# Recognition of the HicA toxin by an antibody Fv

The surface covered by this antibody fragment lay across the strands of the toxin HicA, from Candidatus Paceibacterota, and extended to neighboring loops and a helical flank. Structures and outcomes alike were computed rather than measured, with the effect of each sequence change inferred from a model's assessment of the predicted interface.

Target sequence: MTKRAKRVKKLSTSPENIRFEVLDAILLEHGFICRQPSSGSSHYIYYKKKKQITVPYKRPFIKEVYIKRVRELIEDEKK

Starting Fv: VH: EVKLLESGGGLVKPGGSLKLSCTASGIKVDDYEMSWVRQIPEKRLEWVASIFMRDKTYYPDSVAGRFTISRDNVRNILYLQMSSLRSEDTALYYCARYHQETYWGQGTLVTVSS VL: DIVMTQAAFSNPVTLGTSASISCRSTKSLVRNSRNKFLYWYLQKPGQSPQLLIYQASKRASGVPNRFSSSGSGTDFTLRISRVEAEDVGVYYCAQFLQDQPTFGGGTKLEIK

Modelled complex:
Amino acid sequence: MTKRAKRVKKLSTSPENIRFEVLDAILLEHGFICRQPSSGSSHYIYYKKKKQITVPYKRPFIKEVYIKRVRELIEDEKK
Amino acid sequence: EVKLLESGGGLVKPGGSLKLSCTASGIKVDDYEMSWVRQIPEKRLEWVASIFMRDKTYYPDSVAGRFTISRDNVRNILYLQMSSLRSEDTALYYCARYHQETYWGQGTLVTVSS
Amino acid sequence: DIVMTQAAFSNPVTLGTSASISCRSTKSLVRNSRNKFLYWYLQKPGQSPQLLIYQASKRASGVPNRFSSSGSGTDFTLRISRVEAEDVGVYYCAQFLQDQPTFGGGTKLEIK
Repeated sequence: MTKRAKRVKKLSTSPENIRFEVLDAILLEHGFICRQPSSGSSHYIYYKKKKQITVPYKRPFIKEVYIKRVRELIEDEKK
Repeated sequence: EVKLLESGGGLVKPGGSLKLSCTASGIKVDDYEMSWVRQIPEKRLEWVASIFMRDKTYYPDSVAGRFTISRDNVRNILYLQMSSLRSEDTALYYCARYHQETYWGQGTLVTVSS
Repeated sequence: DIVMTQAAFSNPVTLGTSASISCRSTKSLVRNSRNKFLYWYLQKPGQSPQLLIYQASKRASGVPNRFSSSGSGTDFTLRISRVEAEDVGVYYCAQFLQDQPTFGGGTKLEIK
């Protein structure tokens, strides 16, 4: 299993233990682009065509609600 | 092949208005962040407007309230409506798409002069 | 706003030798080793800017491997090995970390 595939699998197997860097890598590898608001907030905004998700930065792990949402966005691409 | 073609530039007096168009082919303007960037010849590039998905728009302070970016998703055209033009708005205006591969048009010249 | 700073001119170089162009930002453009929000563009005389490097280190399609980029944090360098006459132009760095992108002032590559 590739390093990329292992990262994606973690969204399902260990959603409570996903660091921001892992989630960011997954989104960027799936063709999302990222912007931060110039207003200085710690939110990261990801876009791919009509898909969008805003992810608040948090250490050590990102809240599971965002992990579930990313998983759904990526699974929709398999259609 | 992606192509972006700007039009609508010209000479206008200070305080005047002008609407620029960018005709796109090979991409849909509503699938991407689209932007206008301007350049005084042999000077720096300056971002002046962006439109994101769901028509969220952003502008620098230098043009906020005077410029409006918009798009026609059926005709696949990006617009820049400029009003209250000043001499410092004189520049070559490029249409651009930002992604892993950035595309630029060839630009349309706007000259603001008395 | 994130300010991007470049010297207006490079040191003149001899054809076939290496050139380096520096870019500095007022905020870090690096989130981690994979996620860098620095882009390099070349504008040849009379042409639109063309993308050379995206995400600080990745060459755009069709860009020769003699172009490379390095750097971290706030300091980035574009290197051109074996400079050719066609490399003449102005090199811009840009940040796309924020929803308000900004460009450096450009660095003109000069040949001796």

Residues are numbered sequentially along each chain, not by an antibody convention. Each design was built on, and compared with, the best so far, called the incumbent.

## The third loops and the central strand

The first design changed heavy-chain histidine 99 to glycine, which was neither a gain nor a loss in predicted binding. The histidine had packed against target Ile33, whereas glycine made no steady contact, so that packing appeared dispensable. The starting Fv remained the incumbent.

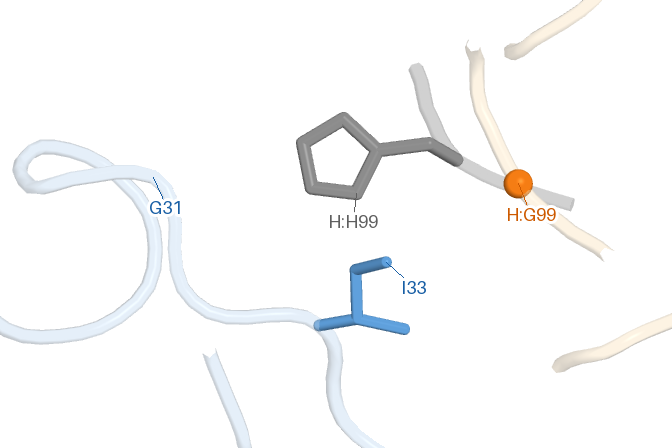
Heavy-chain histidine 99 to glycine near target Ile33, with the old side chain in gray, the new in orange and target residues in blue. Only one of the repeated predictions is pictured each time, with dashes for its possible hydrogen bonds; a bond that most other predictions lack is treated as absent in the text.

Light-chain leucine 97 to alanine, with glutamine 100 to aspartate, was judged a loss for modelled binding. The leucine had packed on target Gln36 and the glutamine had hydrogen-bonded to target Ser38. The new complex could not be placed reliably, leaving the cause unresolved.

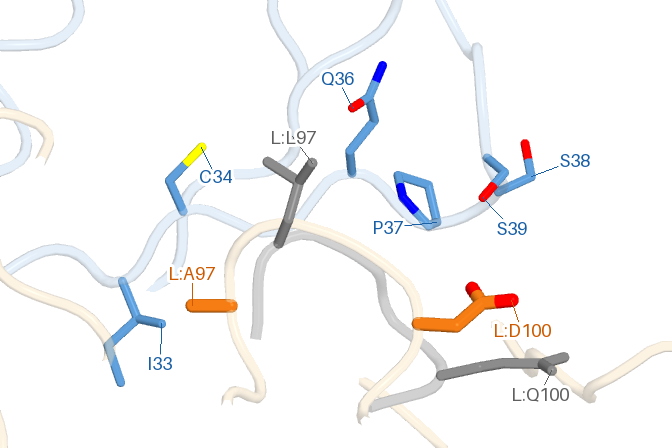
Light-chain leucine 97 to alanine and glutamine 100 to aspartate, with target Gln36 to Ser39.

Heavy-chain arginine 54 to asparagine, with light-chain aspartate 99 to valine and glutamine 100 to lysine, strengthened the predicted interaction and gave a new incumbent. The valine kept the aspartate's backbone pairing with target Gln36 and packing on Pro37, and its backbone gained a hydrogen bond to target Arg35. Both light-chain positions gave up hydrogen bonds to target Ser38. The lysine only grazed Arg35, and the asparagine, like its predecessor, only grazed target Gln52. Valine favors an extended backbone and may have suited the pairing, but its contribution was not isolated.

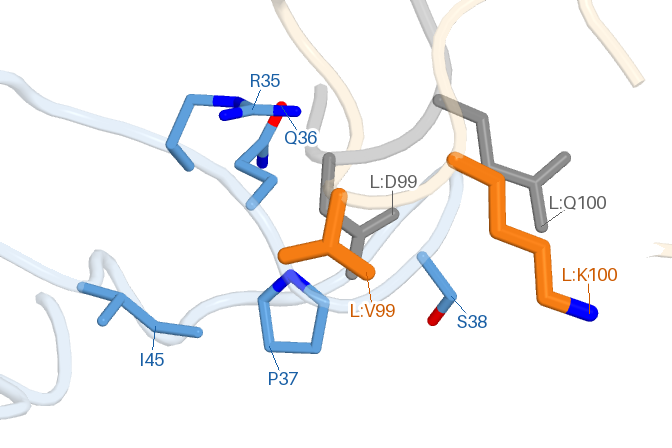
Light-chain aspartate 99 to valine and glutamine 100 to lysine, with target Arg35 to Ser38.

Next to the incumbent, a design with heavy-chain glutamine 100 to histidine and light-chain proline 101 to threonine was predicted to bind better, and replaced it. The histidine packed on target Ile33, where glutamine had made no lasting contact. The threonine hydrogen-bonded to target Arg35, which proline, lacking a polar side chain, had merely brushed. Either could have supplied the gain.

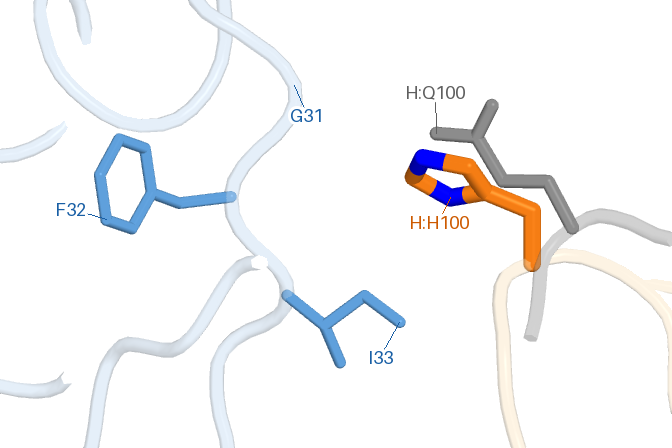
Heavy-chain glutamine 100 to histidine, with target Gly31, Phe32 and Ile33.

## Around target Tyr47 and Arg35

In terms of predicted binding, heavy-chain methionine 53 to glutamate with histidine 99 to phenylalanine was a step backward. The methionine had packed on target Tyr47 and Lys50, while glutamate lay against Gln52 instead. Phenylalanine reached beyond target Ile33 to Arg35 and Tyr47, but light-chain Thr101 lost its hydrogen bond to Arg35. The larger ring may have disturbed its neighbors, or the methionine's nonpolar packing may have been missed.

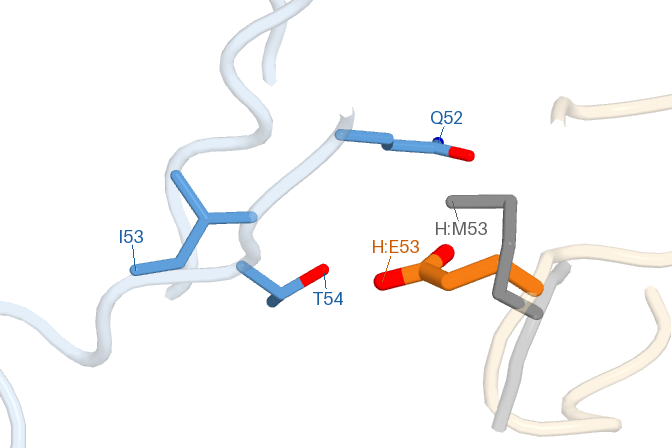
Heavy-chain methionine 53 to glutamate near target Gln52 and Thr54, with the old binder laid onto the new pose.

Light-chain phenylalanine 37 to tryptophan and phenylalanine 96 to isoleucine together counted as a loss for computed binding. Tryptophan packed on target Leu28, where the smaller ring had skimmed Cys34. Isoleucine kept the backbone hydrogen bond to target Arg35 but not the packing against it. Which substitution did the harm was unclear.

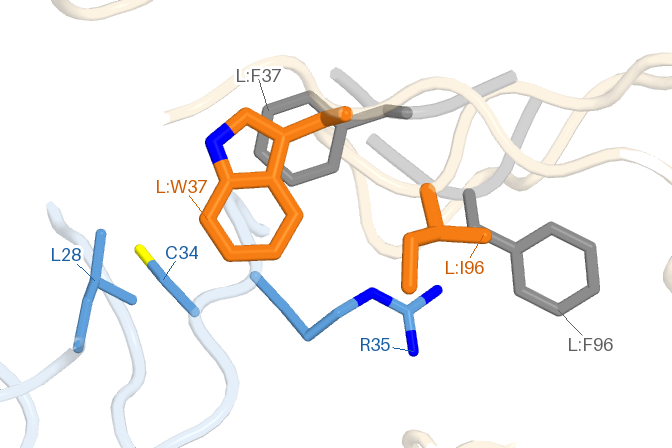
Light-chain phenylalanine 96 to isoleucine and phenylalanine 37 to tryptophan, with target Leu28, Cys34 and Arg35.

Heavy-chain methionine 53 to tyrosine, with light-chain valine 99 to arginine, greatly weakened the predicted interaction. No dependable pose emerged. A rigid ring might have fitted poorly against target Tyr47 and Lys50, and arginine would have brought a long, positive side chain close to target Arg35.

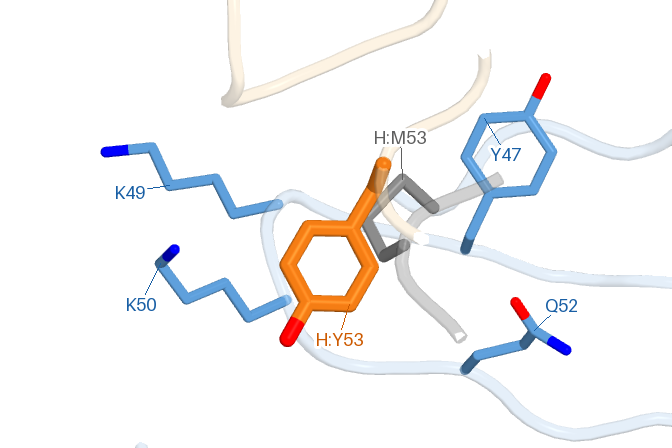
Heavy-chain methionine 53 to tyrosine, with target Tyr47, Lys49, Lys50 and Gln52.

The design with light-chain phenylalanine 96 to histidine was expected to bind about as well as the incumbent, which stayed. Like isoleucine, histidine kept the backbone bond to target Arg35 and lost the packing. That packing therefore seemed inessential, and was unlikely by itself to explain the isoleucine design's result.

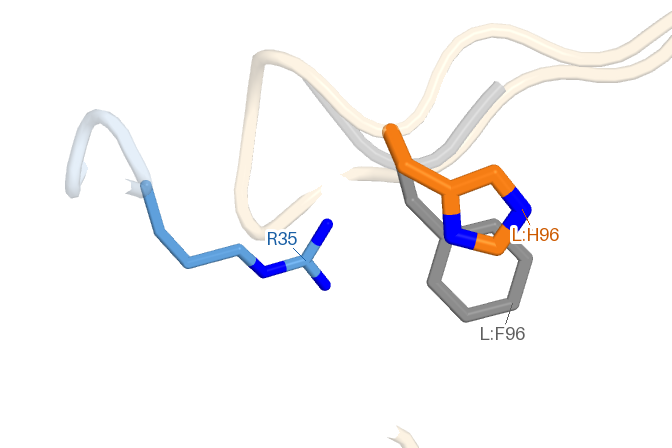
Light-chain phenylalanine 96 to histidine, with target Arg35.

## The lysine loop and the helical flank

Heavy-chain aspartate 31 to alanine with phenylalanine 52 to tyrosine was a step down in predicted binding. Alanine touched target Lys50 but lost the aspartate's salt bridge to it and its packing on Lys49. Tyrosine kept the ring's contacts with target Ile45, Tyr47 and Gln52 and added Arg35. Either the lost interactions or a poorly accommodated hydroxyl could have been responsible.

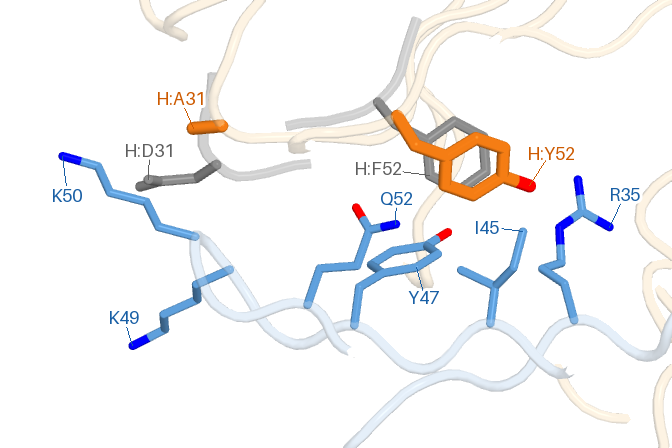
Heavy-chain phenylalanine 52 to tyrosine and aspartate 31 to alanine, with target Arg35, Tyr47 and Lys50.

Light-chain arginine 31 to lysine registered as a loss for modelled binding. Arginine had formed a salt bridge with target Asp24 and packed on Cys34 and Tyr44, whereas lysine scarcely reached Tyr44. Since the charge was unchanged, the reach and flat shape of the guanidinium group probably mattered.

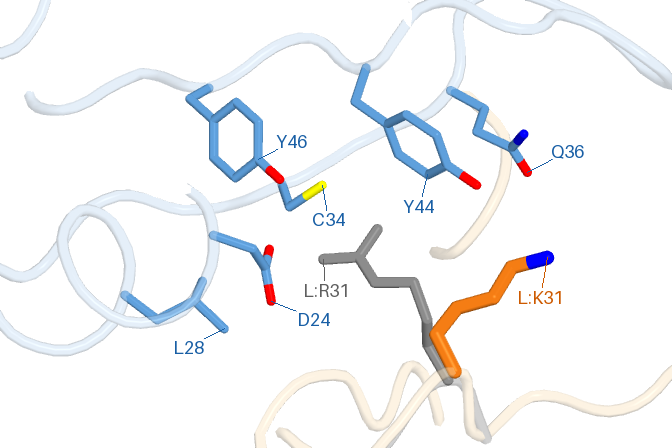
Light-chain arginine 31 to lysine, with target Asp24, Cys34 and Tyr44.

Heavy-chain aspartate 30 to lysine left the predicted interaction essentially unchanged and was not adopted. A salt bridge with target Lys50 disappeared, and the new lysine found no stable partner. Tolerance of a charge reversal suggested that this ion pair contributed little.

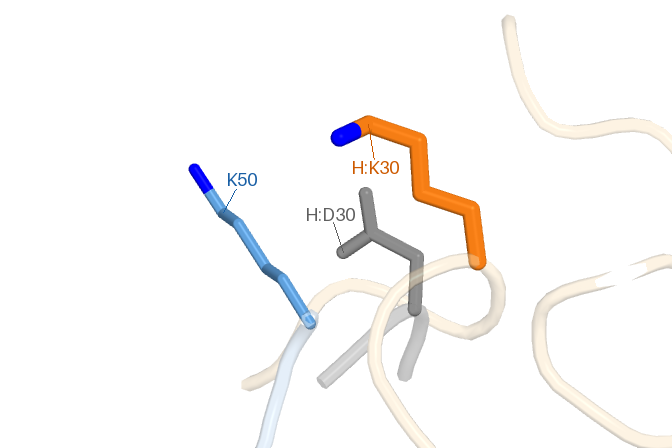
Heavy-chain aspartate 30 to lysine, with target Lys50.

## The strand edge and its neighbors

The design combining heavy-chain histidine 99 to tyrosine with light-chain valine 99 to lysine was predicted to bind far worse than the incumbent. The old residues had packed on target Ile33 and Pro37, respectively; the new ones could not be located with confidence. The result echoed the earlier arginine at light-chain 99, although both designs also carried a heavy-chain tyrosine substitution.

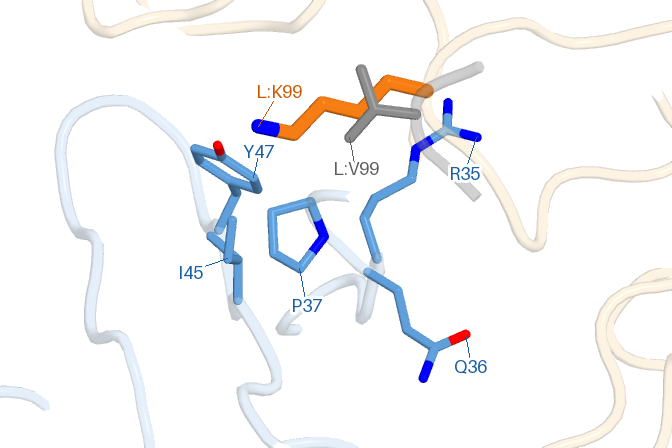
Light-chain valine 99 to lysine, with target Arg35, Gln36 and Pro37.

Light-chain phenylalanine 96 to aspartate, glutamine 98 to serine and valine 99 to asparagine amounted to a large step backward in predicted binding. All three original residues had made backbone hydrogen bonds to target Arg35 or Gln36. Small polar replacements may have loosened the loop, but without a credible pose this remained conjecture.

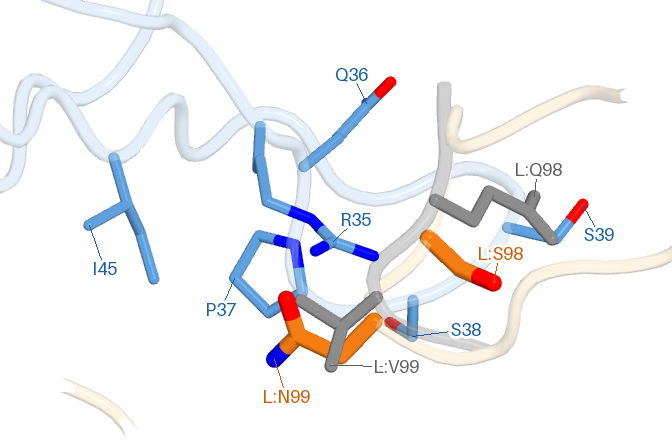
Light-chain valine 99 to asparagine and glutamine 98 to serine, with target Arg35 to Ser39.

Light-chain glutamine 98 to threonine proved a gain for computed binding and was carried forward. Threonine retained the backbone bond to target Arg35 and the packing on Ser39, and added packing on Ser38. Light-chain Val99 also regained a backbone bond to Arg35. The short, β-branched side chain plausibly steadied the extended loop.

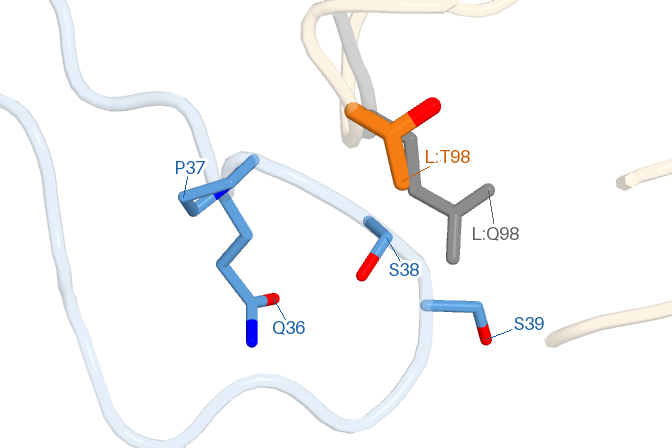
Light-chain glutamine 98 to threonine, with target Gln36 to Ser39.

Heavy-chain glutamate 33 to leucine strengthened the predicted interaction and was retained. Glutamate had made a salt bridge with target Arg35 and both hydrogen-bonded to and packed on Tyr47. Leucine kept only the packing, and heavy-chain Asp31 lost its salt bridge to target Lys50. The contacts alone did not explain the gain; perhaps stripping water from the carboxylate had cost more than its bonds repaid.

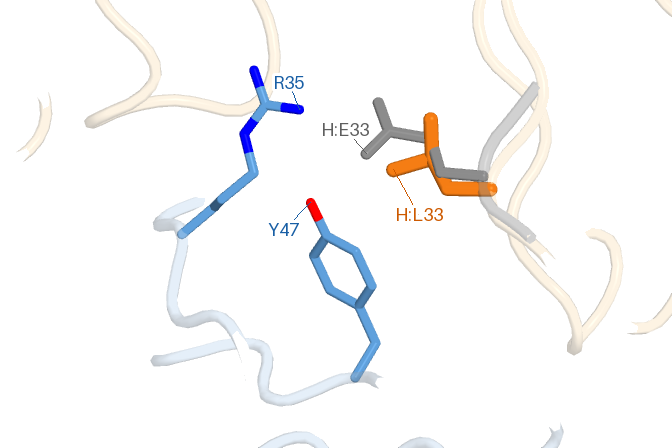
Heavy-chain glutamate 33 to leucine, with target Arg35 and Tyr47.

A design with heavy-chain leucine 33 to proline, light-chain asparagine 35 to arginine and light-chain phenylalanine 96 to aspartate was expected to bind worse than the incumbent. Proline still packed on target Tyr47. Arginine traded a hydrogen bond with target Asp24 for packing and a hydrogen bond at Leu28. Aspartate lost the backbone bond to target Arg35 and barely met the strand. Heavy-chain Asp30 and Asp31 regained salt bridges to target Lys50, evidently without offsetting the other changes.

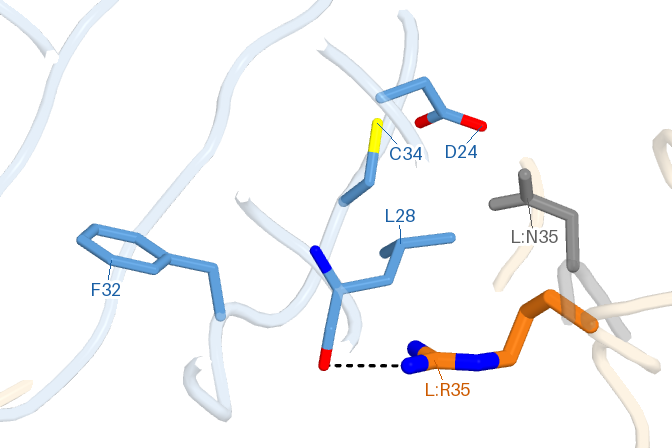
Light-chain asparagine 35 to arginine, with target Asp24 and Leu28.

## The assembled interface

The best design was the one that introduced heavy-chain Leu33. It also carried heavy-chain Asn54 and His100 and light-chain Thr98, Val99, Lys100 and Thr101. Its interface was modelled with confidence, and it was predicted to bind far better than the starting Fv.

Final Fv: VH: EVKLLESGGGLVKPGGSLKLSCTASGIKVDDYLMSWVRQIPEKRLEWVASIFMNDKTYYPDSVAGRFTISRDNVRNILYLQMSSLRSEDTALYYCARYHHETYWGQGTLVTVSS VL: DIVMTQAAFSNPVTLGTSASISCRSTKSLVRNSRNKFLYWYLQKPGQSPQLLIYQASKRASGVPNRFSSSGSGTDFTLRISRVEAEDVGVYYCAQFLTVKTTFGGGTKLEIK

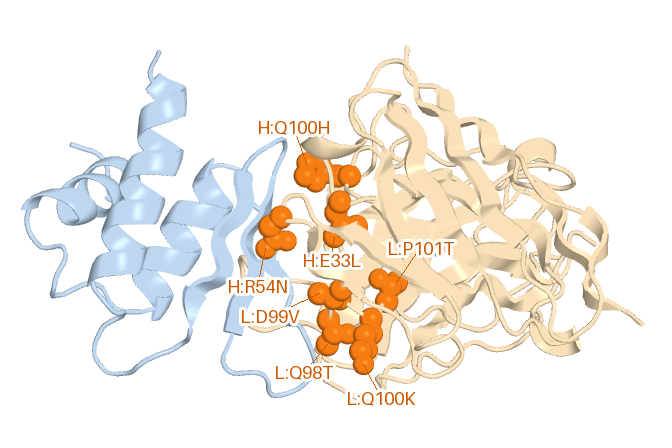
The final complex, with the target in pale blue, the binder in pale orange and side chains that differ from the start as orange spheres.

The predictions favored a light-chain loop whose residues 96 to 99 made backbone hydrogen bonds to target Arg35 and Gln36. Threonine suited position 98, and valine at 99 and threonine at 101 each arrived in improved designs. Position 96 tolerated histidine as well as phenylalanine. On the flank, light-chain 31 was better as arginine than lysine, finishing against target Gln36 and Tyr44.

On the heavy chain, the predictions favored nonpolar packing around target Tyr47, supplied by Leu33, Phe52 and Met53, with His100 against target Ile33. Salt bridges from heavy-chain 30 and 33 were dispensable. The choices to avoid, though tested only in combinations, were long positive side chains at light-chain 99, aspartate at light-chain 96, glutamate or tyrosine at heavy-chain 53, and phenylalanine or tyrosine at heavy-chain 99.